A nanobody against a MarR family regulator, one replacement at a time

Our starting design is a nanobody of 117 residues, set against a MarR family EPS-associated transcriptional regulator from Betaproteobacteria, possibly just one domain of that protein. Every structure and binding outcome here comes from prediction, and none from measurement.

The target sequence is: MAYCVQSLNAGAALDSISAEETHLRVLRLIEVNPEMSQRELAEALGVSLGKTNYCLKALLDRGLIKVQNFRNSKNKAAYAYYLTPEGMRRKAGLTAGFLKRKIAEYQLLKREIELLKAEAGRMTDTET

The starting nanobody is: QVQLVESGGGLVQAGGSLRLSCAASGITFSDSAMAWYRQDPGKQRALVARIFRSGTTSYDDSVKGRFTISRDNAKNTVHLQMNSLKPEDTAVYYCNAIATEFVFAYWGQGTQVTVSS

Predicted complex (target, then binder):
Amino acid sequence: MAYCVQSLNAGAALDSISAEETHLRVLRLIEVNPEMSQRELAEALGVSLGKTNYCLKALLDRGLIKVQNFRNSKNKAAYAYYLTPEGMRRKAGLTAGFLKRKIAEYQLLKREIELLKAEAGRMTDTET
Amino acid sequence: QVQLVESGGGLVQAGGSLRLSCAASGITFSDSAMAWYRQDPGKQRALVARIFRSGTTSYDDSVKGRFTISRDNAKNTVHLQMNSLKPEDTAVYYCNAIATEFVFAYWGQGTQVTVSS
Repeated sequence: MAYCVQSLNAGAALDSISAEETHLRVLRLIEVNPEMSQRELAEALGVSLGKTNYCLKALLDRGLIKVQNFRNSKNKAAYAYYLTPEGMRRKAGLTAGFLKRKIAEYQLLKREIELLKAEAGRMTDTET
Repeated sequence: QVQLVESGGGLVQAGGSLRLSCAASGITFSDSAMAWYRQDPGKQRALVARIFRSGTTSYDDSVKGRFTISRDNAKNTVHLQMNSLKPEDTAVYYCNAIATEFVFAYWGQGTQVTVSS
């Protein structure tokens, strides 16, 4: 299973795809909302805080993201995540893989719709 | 196609109230994080309030206690109740959605809020 979801007993190929999609989701969330806390990221991902923490730690350890500490306008400690150049390259690669899989899904769905159209057309011919 | 349509903006006196609404279609609304952003002329959009699928909320400090974000999953709407309005709240307010599955961000066209002294 993906390093973010280690307790599941899914097959290795499905685990790899799920892990890559989870990486992409986290990287995209950070890019769009760099100031989300770990709790807010967990909420946005729809997963536990623990799983979110594992994902963030793995991305940090791999050098794909970094933390920028600062003081906000209320002089409170704050932080933001941001993608490193390696993180941007990884996001680009994950996006390409994701796009390839979605194109394949679309083509399969298109073929299924064509089969349904043919079935509906035969029913119309029967009526005539 | 995803659509976010804002309403409820307008002109109001300082100290007054407005209720912004955003109707969403073409997304799985109950799984989406919804937010309101504001944009001042020449500035980037800034977060005002966010509500997650769980109902958990987050607010910019400048609006805490005055603004309340809420969602109605049955009607696919998110609302921003804006009380005790100040002239500095004048901005274009945008509805934002982040679809959870693939993290696409969607934006409405914005609604003008003008608070007169």

Numbering runs sequentially along each chain, without an antibody scheme. The nanobody rests mainly against helices. In its CDR2 loop, Phe52 lies across the target's Met36, Glu40, Glu43 and Ala44, while Ser54 and Thr56 hydrogen bond to Glu43, and Ser58 to Glu40. In CDR3, the backbone from Glu101 to Val103 bonds to the target's Arg25 and Arg28, and Phe102 leans against the target's Phe98 and Lys102. From the framework, Tyr37 hydrogen bonds to the target's Asn33.

We begin in CDR2, where our model suggests that changing serine 58 to alanine hinders recognition of the target. The serine hydroxyl bonds to the target's Glu40, whereas alanine's methyl group only grazes it. Losing that bond with nothing in return is the likely cost, and the starting design remains the current lead.

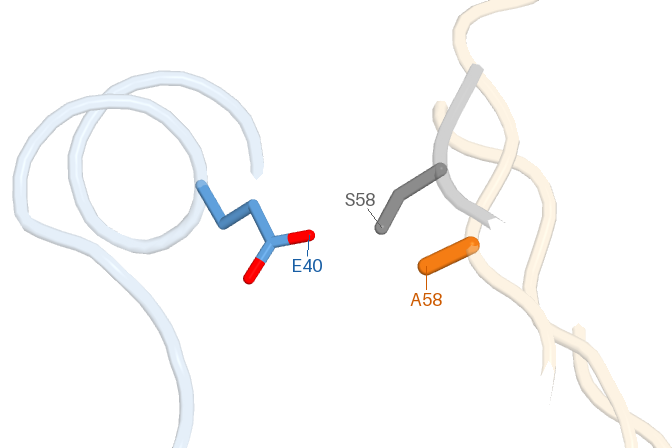
Serine 58 to alanine beside the target's Glu40, with the old side chain in gray, the new one in orange and target residues in blue. In every panel, a dashed line is a polar contact in that particular model; the discussion ignores those that don't recur across predictions.

Replacing arginine 53 with glutamine, in the same loop, yields a binder predicted to be tighter. Arginine only brushes the target's Gly46, but the shorter, neutral glutamine hydrogen bonds to the backbone of Ala44. That bond plausibly outweighs the contact Phe52 loses with the target's Met36. This design becomes the current lead.

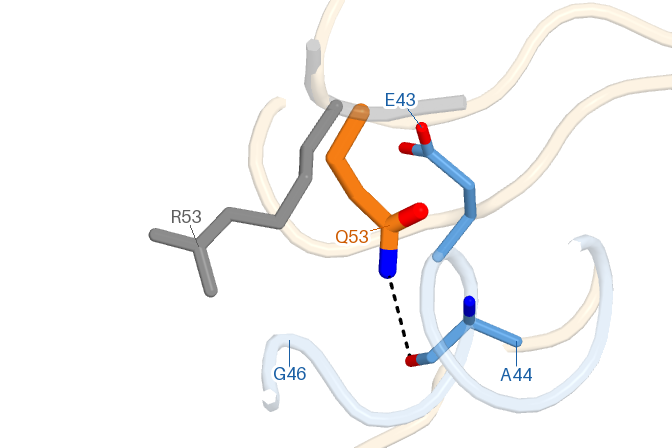
Arginine 53 to glutamine, with the target's Glu43, Ala44 and Gly46.

Following replacement of serine 54 with leucine, the modelled complex is far less stable. Leucine lies against the target's Glu43 and bonds to it through the backbone, but it has no hydroxyl to offer. Despite some new contacts elsewhere, the binder's Tyr37 loses its bond to Asn33 and Thr56 sits less snugly against Glu43. A bulky, greasy group seems ill suited to this acidic spot, and we keep serine.

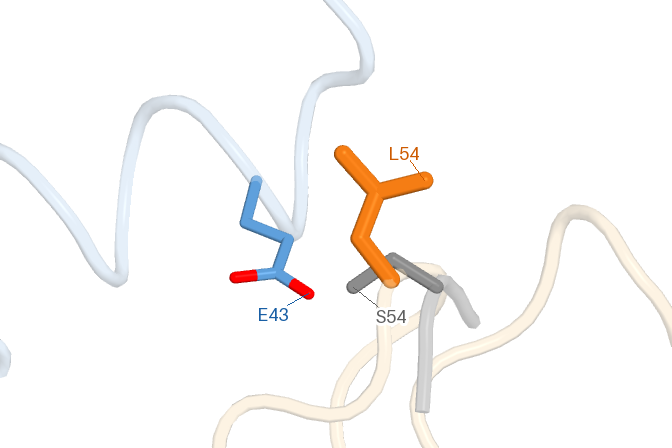
Serine 54 to leucine, next to the target's Glu43.

If we change isoleucine 98 to lysine in CDR3, the binder is expected to hold the target far more weakly. Isoleucine sits at the fringe of the target's Leu29, Val32, Asn33 and Met36. With lysine, the prediction cannot place the nanobody reliably, so we have no new contacts to read. A charge may be costly in such largely nonpolar surroundings. Isoleucine stays.

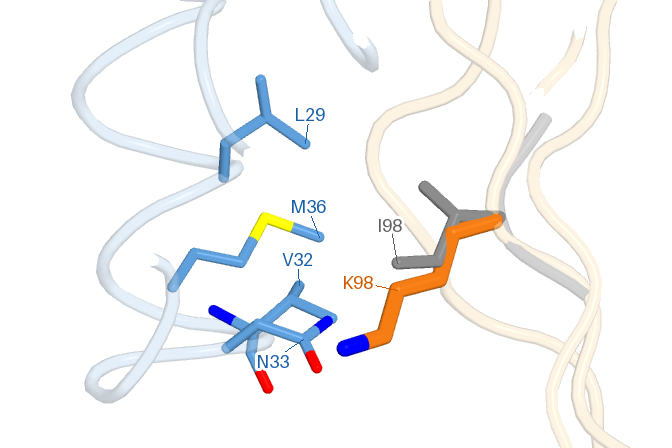
Isoleucine 98 to lysine, laid onto the earlier design's pose, with the target's Leu29, Val32, Asn33 and Met36.

Our model suggests that changing glutamate 101 to aspartate, also in CDR3, weakens recognition. Both bond to the target's Arg25 through their backbone, but only glutamate forms a salt bridge with Lys102. Aspartate, one carbon shorter, probably cannot reach. Other contacts shift too, with the binder's Lys64 coming close to the like-charged Lys74 of the target. We retain glutamate.

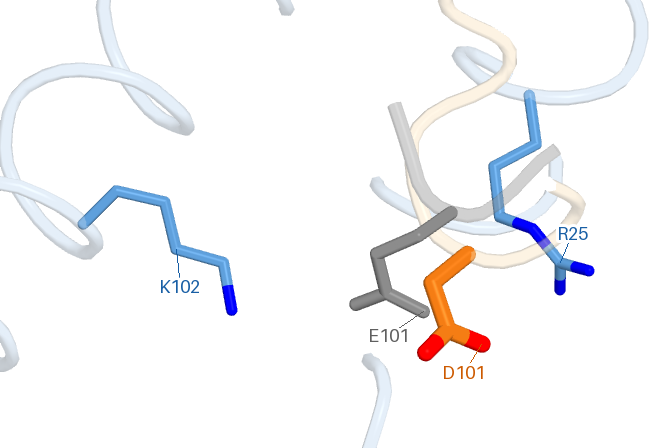
Glutamate 101 to aspartate, with the target's Arg25 and Lys102.

Next door, replacing threonine 100 with methionine gives a tighter binder in the prediction. Threonine hardly meets the target's Arg25 and Ala44. Methionine settles against Leu29, Ala44 and Leu45, its backbone bonds to Arg25, and the binder's Ile98 closes onto Leu29. A long, flexible, nonpolar chain appears to fill a hydrophobic patch that threonine leaves open. The current lead now carries both Gln53 and Met100.

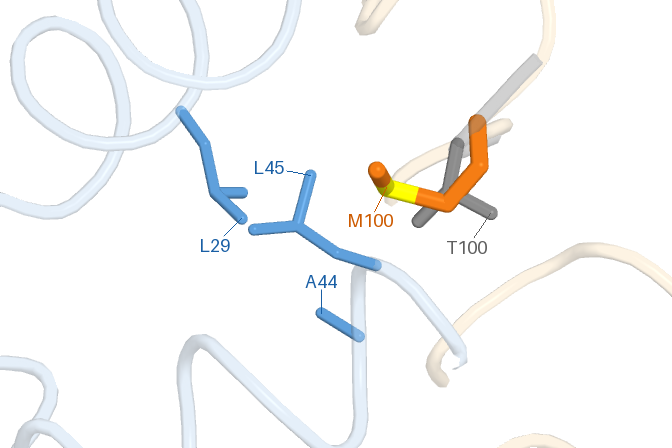
Threonine 100 to methionine, with the target's Leu29, Ala44 and Leu45.

After we change that methionine 100 to valine, the computed complex is much less stable. The backbone bond to the target's Arg25 survives, but the contacts with Leu29, Ala44 and Leu45 disappear. Valine is short and branched like threonine, which suggests that this position needs reach as well as nonpolar character. Methionine is kept.

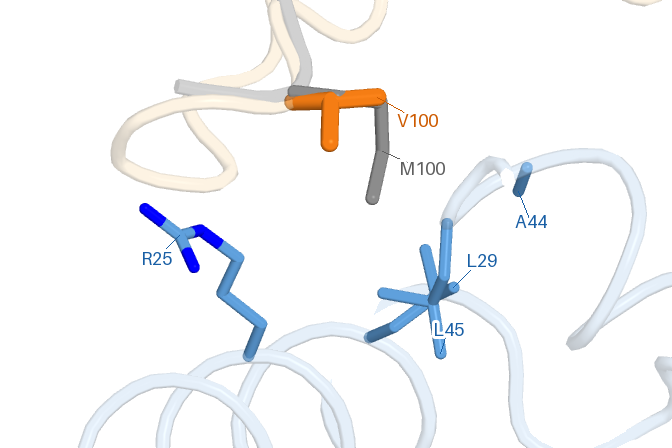
Methionine 100 to valine, with the target's Arg25, Leu29, Ala44 and Leu45.

If we replace valine 103 with alanine, further along CDR3, the binder is predicted to bind much less strongly. Valine nestles against the target's Arg25, Arg28 and Leu29, with a backbone bond to Arg28. Alanine still touches the arginines but loses Leu29 and that bond. Its methyl group seems too small to seat the loop, even with the binder's Phe104 now meeting Arg28. Valine stays.

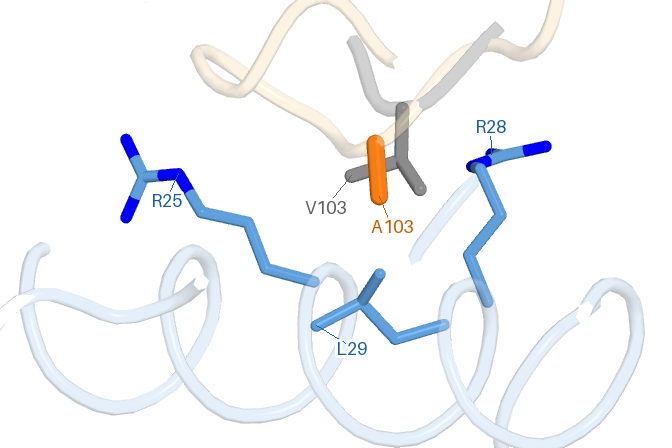
Valine 103 to alanine, with the target's Arg25, Arg28 and Leu29.

Our model suggests that changing valine 103 to isoleucine leaves recognition about the same. Isoleucine reproduces valine's contacts, including the bond to the target's Arg28, although the binder's Glu101 loses its backbone bond to Arg25. The site apparently accepts an extra carbon without rewarding it, and the current lead is unchanged.

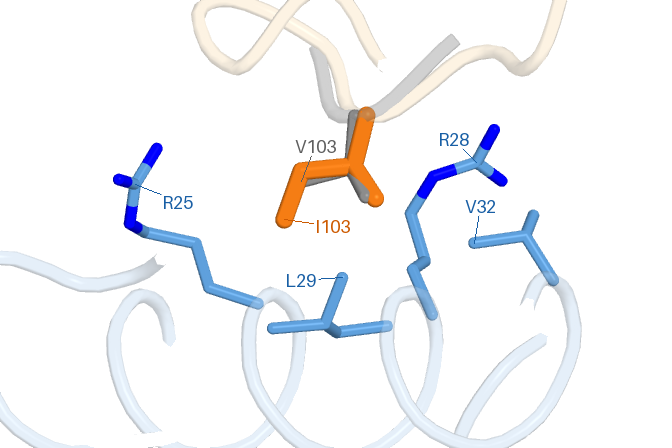
Valine 103 to isoleucine, with the target's Arg25, Arg28, Leu29 and Val32.

Back in CDR2, replacing phenylalanine 52 with isoleucine yields a far looser binder in the model. The ring spans the target's Glu40, Glu43 and Ala44, while isoleucine reaches only Glu43. Elsewhere, the binder's Tyr37 lets go of Asn33, Ile98 of Leu29, and Met100 of Leu45. The ring may therefore help position the wider interface, and we keep it.

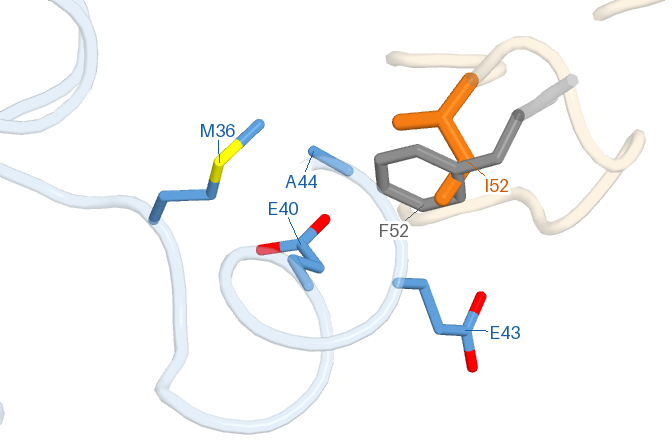
Phenylalanine 52 to isoleucine, with the target's Met36, Glu40, Glu43 and Ala44.

Following replacement of serine 58 with asparagine, the predicted complex is about as stable as the current lead's. Asparagine's amide can donate a hydrogen bond just as a hydroxyl can, and the link to the target's Glu40 persists. With no clear gain, serine remains.

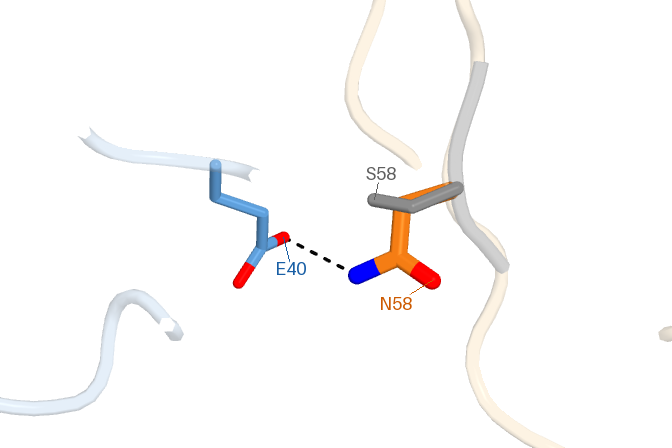
Serine 58 to asparagine, beside the target's Glu40.

If we change phenylalanine 52 to leucine, binding is expected to be far weaker. Leucine keeps contact with the target's Glu40 and Glu43 but misses Ala44. The binder's Arg50 gains a salt bridge to Glu40, yet Tyr37 again loses Asn33. Neither branched substitute seems to supply the broad, flat surface of the ring, so phenylalanine stays.

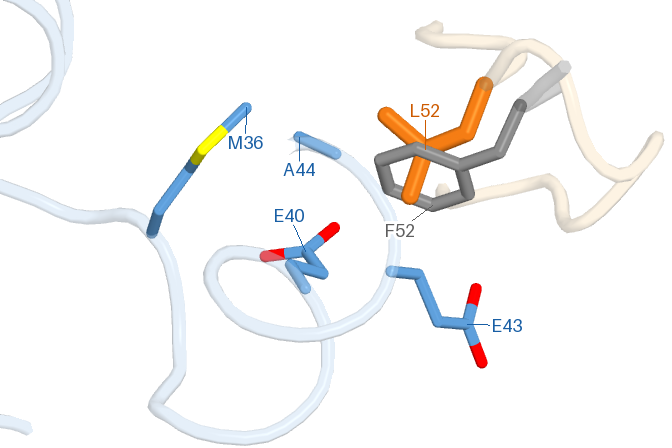
Phenylalanine 52 to leucine, with the target's Met36, Glu40, Glu43 and Ala44.

Our model suggests that changing isoleucine 98 to phenylalanine greatly hinders recognition. In the current lead, isoleucine rests against the target's Leu29 and Val32. The ring keeps these, adds Arg28, and brings some new contacts elsewhere. However, the binder's Met100 leaves Leu29 and Ala44, and Tyr37 loses Asn33. The extra bulk probably displaces useful neighbors, and we keep isoleucine.

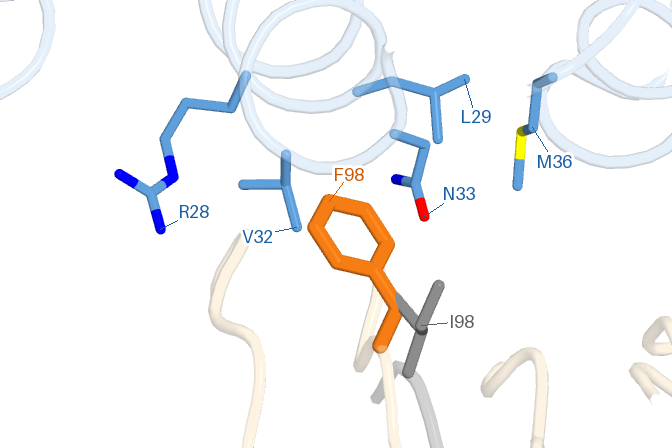
Isoleucine 98 to phenylalanine, with the target's Arg28, Leu29, Val32, Asn33 and Met36.

Replacing serine 58 with glycine yields a binder predicted to be roughly equivalent to the current lead. Glycine makes no lasting contact with the target, but the binder's Arg50 now forms a salt bridge with Glu40. That may compensate for the missing hydroxyl, something not seen with alanine in the starting design. Serine's own bond thus looks dispensable if Glu40 finds another partner. The current lead is unchanged.

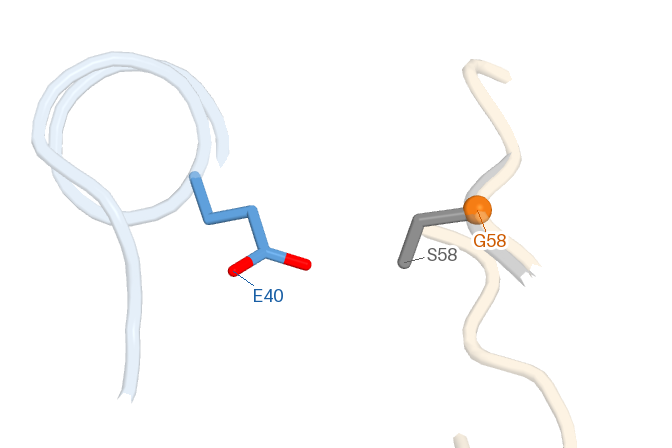
Serine 58 to glycine, near the target's Glu40.

After replacement of glutamine 53 with serine, the modelled complex is less stable. The bond to the backbone of the target's Ala44 disappears, and serine finds no consistent contact in its place. It is polar but presumably too short, so glutamine is retained.

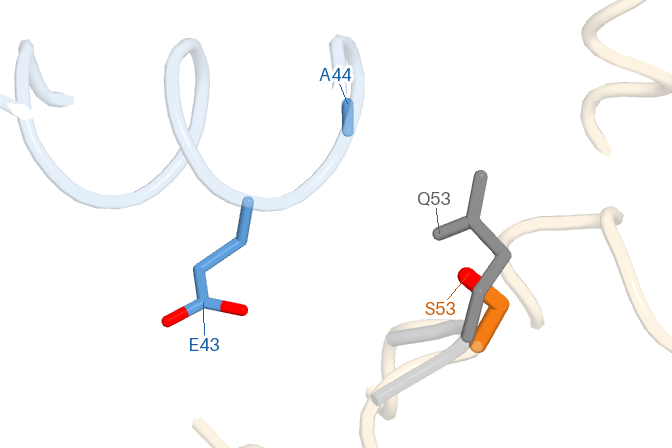
Glutamine 53 to serine, with the target's Glu43 and Ala44.

The best design overall carries two replacements, arginine 53 to glutamine and threonine 100 to methionine. It is predicted to bind far better than the starting design, though confidence in its modelled interface is only moderate.

Its sequence is: QVQLVESGGGLVQAGGSLRLSCAASGITFSDSAMAWYRQDPGKQRALVARIFQSGTTSYDDSVKGRFTISRDNAKNTVHLQMNSLKPEDTAVYYCNAIAMEFVFAYWGQGTQVTVSS

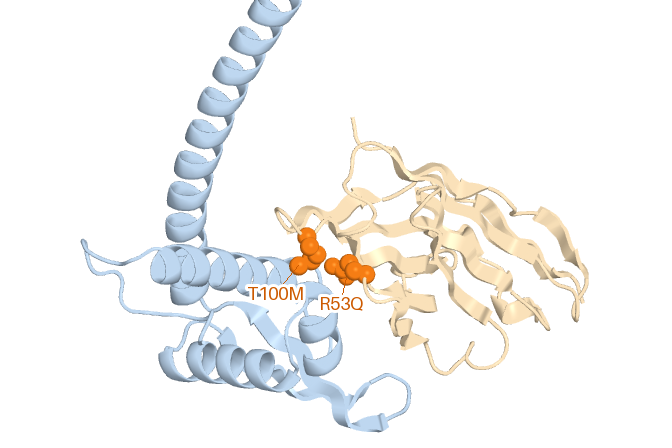
The whole final complex, with the target in pale blue, the binder in pale orange and the side chains that differ from the start as orange spheres.

So what does this target want? In CDR3, the predictions favor well-fitted nonpolar side chains around the target's Leu29: isoleucine at binder position 98, a long methionine at 100, and valine or isoleucine at 103. At 101, they favor glutamate, long enough to reach the target's Lys102. In CDR2, they favor the aromatic ring at 52, glutamine at 53 to reach the backbone of the target's Ala44, and a small polar serine at 54 facing Glu43. Position 58 accepts serine, asparagine or glycine, each in a design where Glu40 has a partner.

The predictions argue against lysine or a bulky ring at 98, short side chains at 53, 100 and 101, alanine at 58 or 103, leucine at 54, and branched substitutes for the ring at 52. The bond from the binder's Tyr37 to the target's Asn33 also looks worth preserving, since it vanishes in several of the weakest predicted binders, although no replacement tests it directly.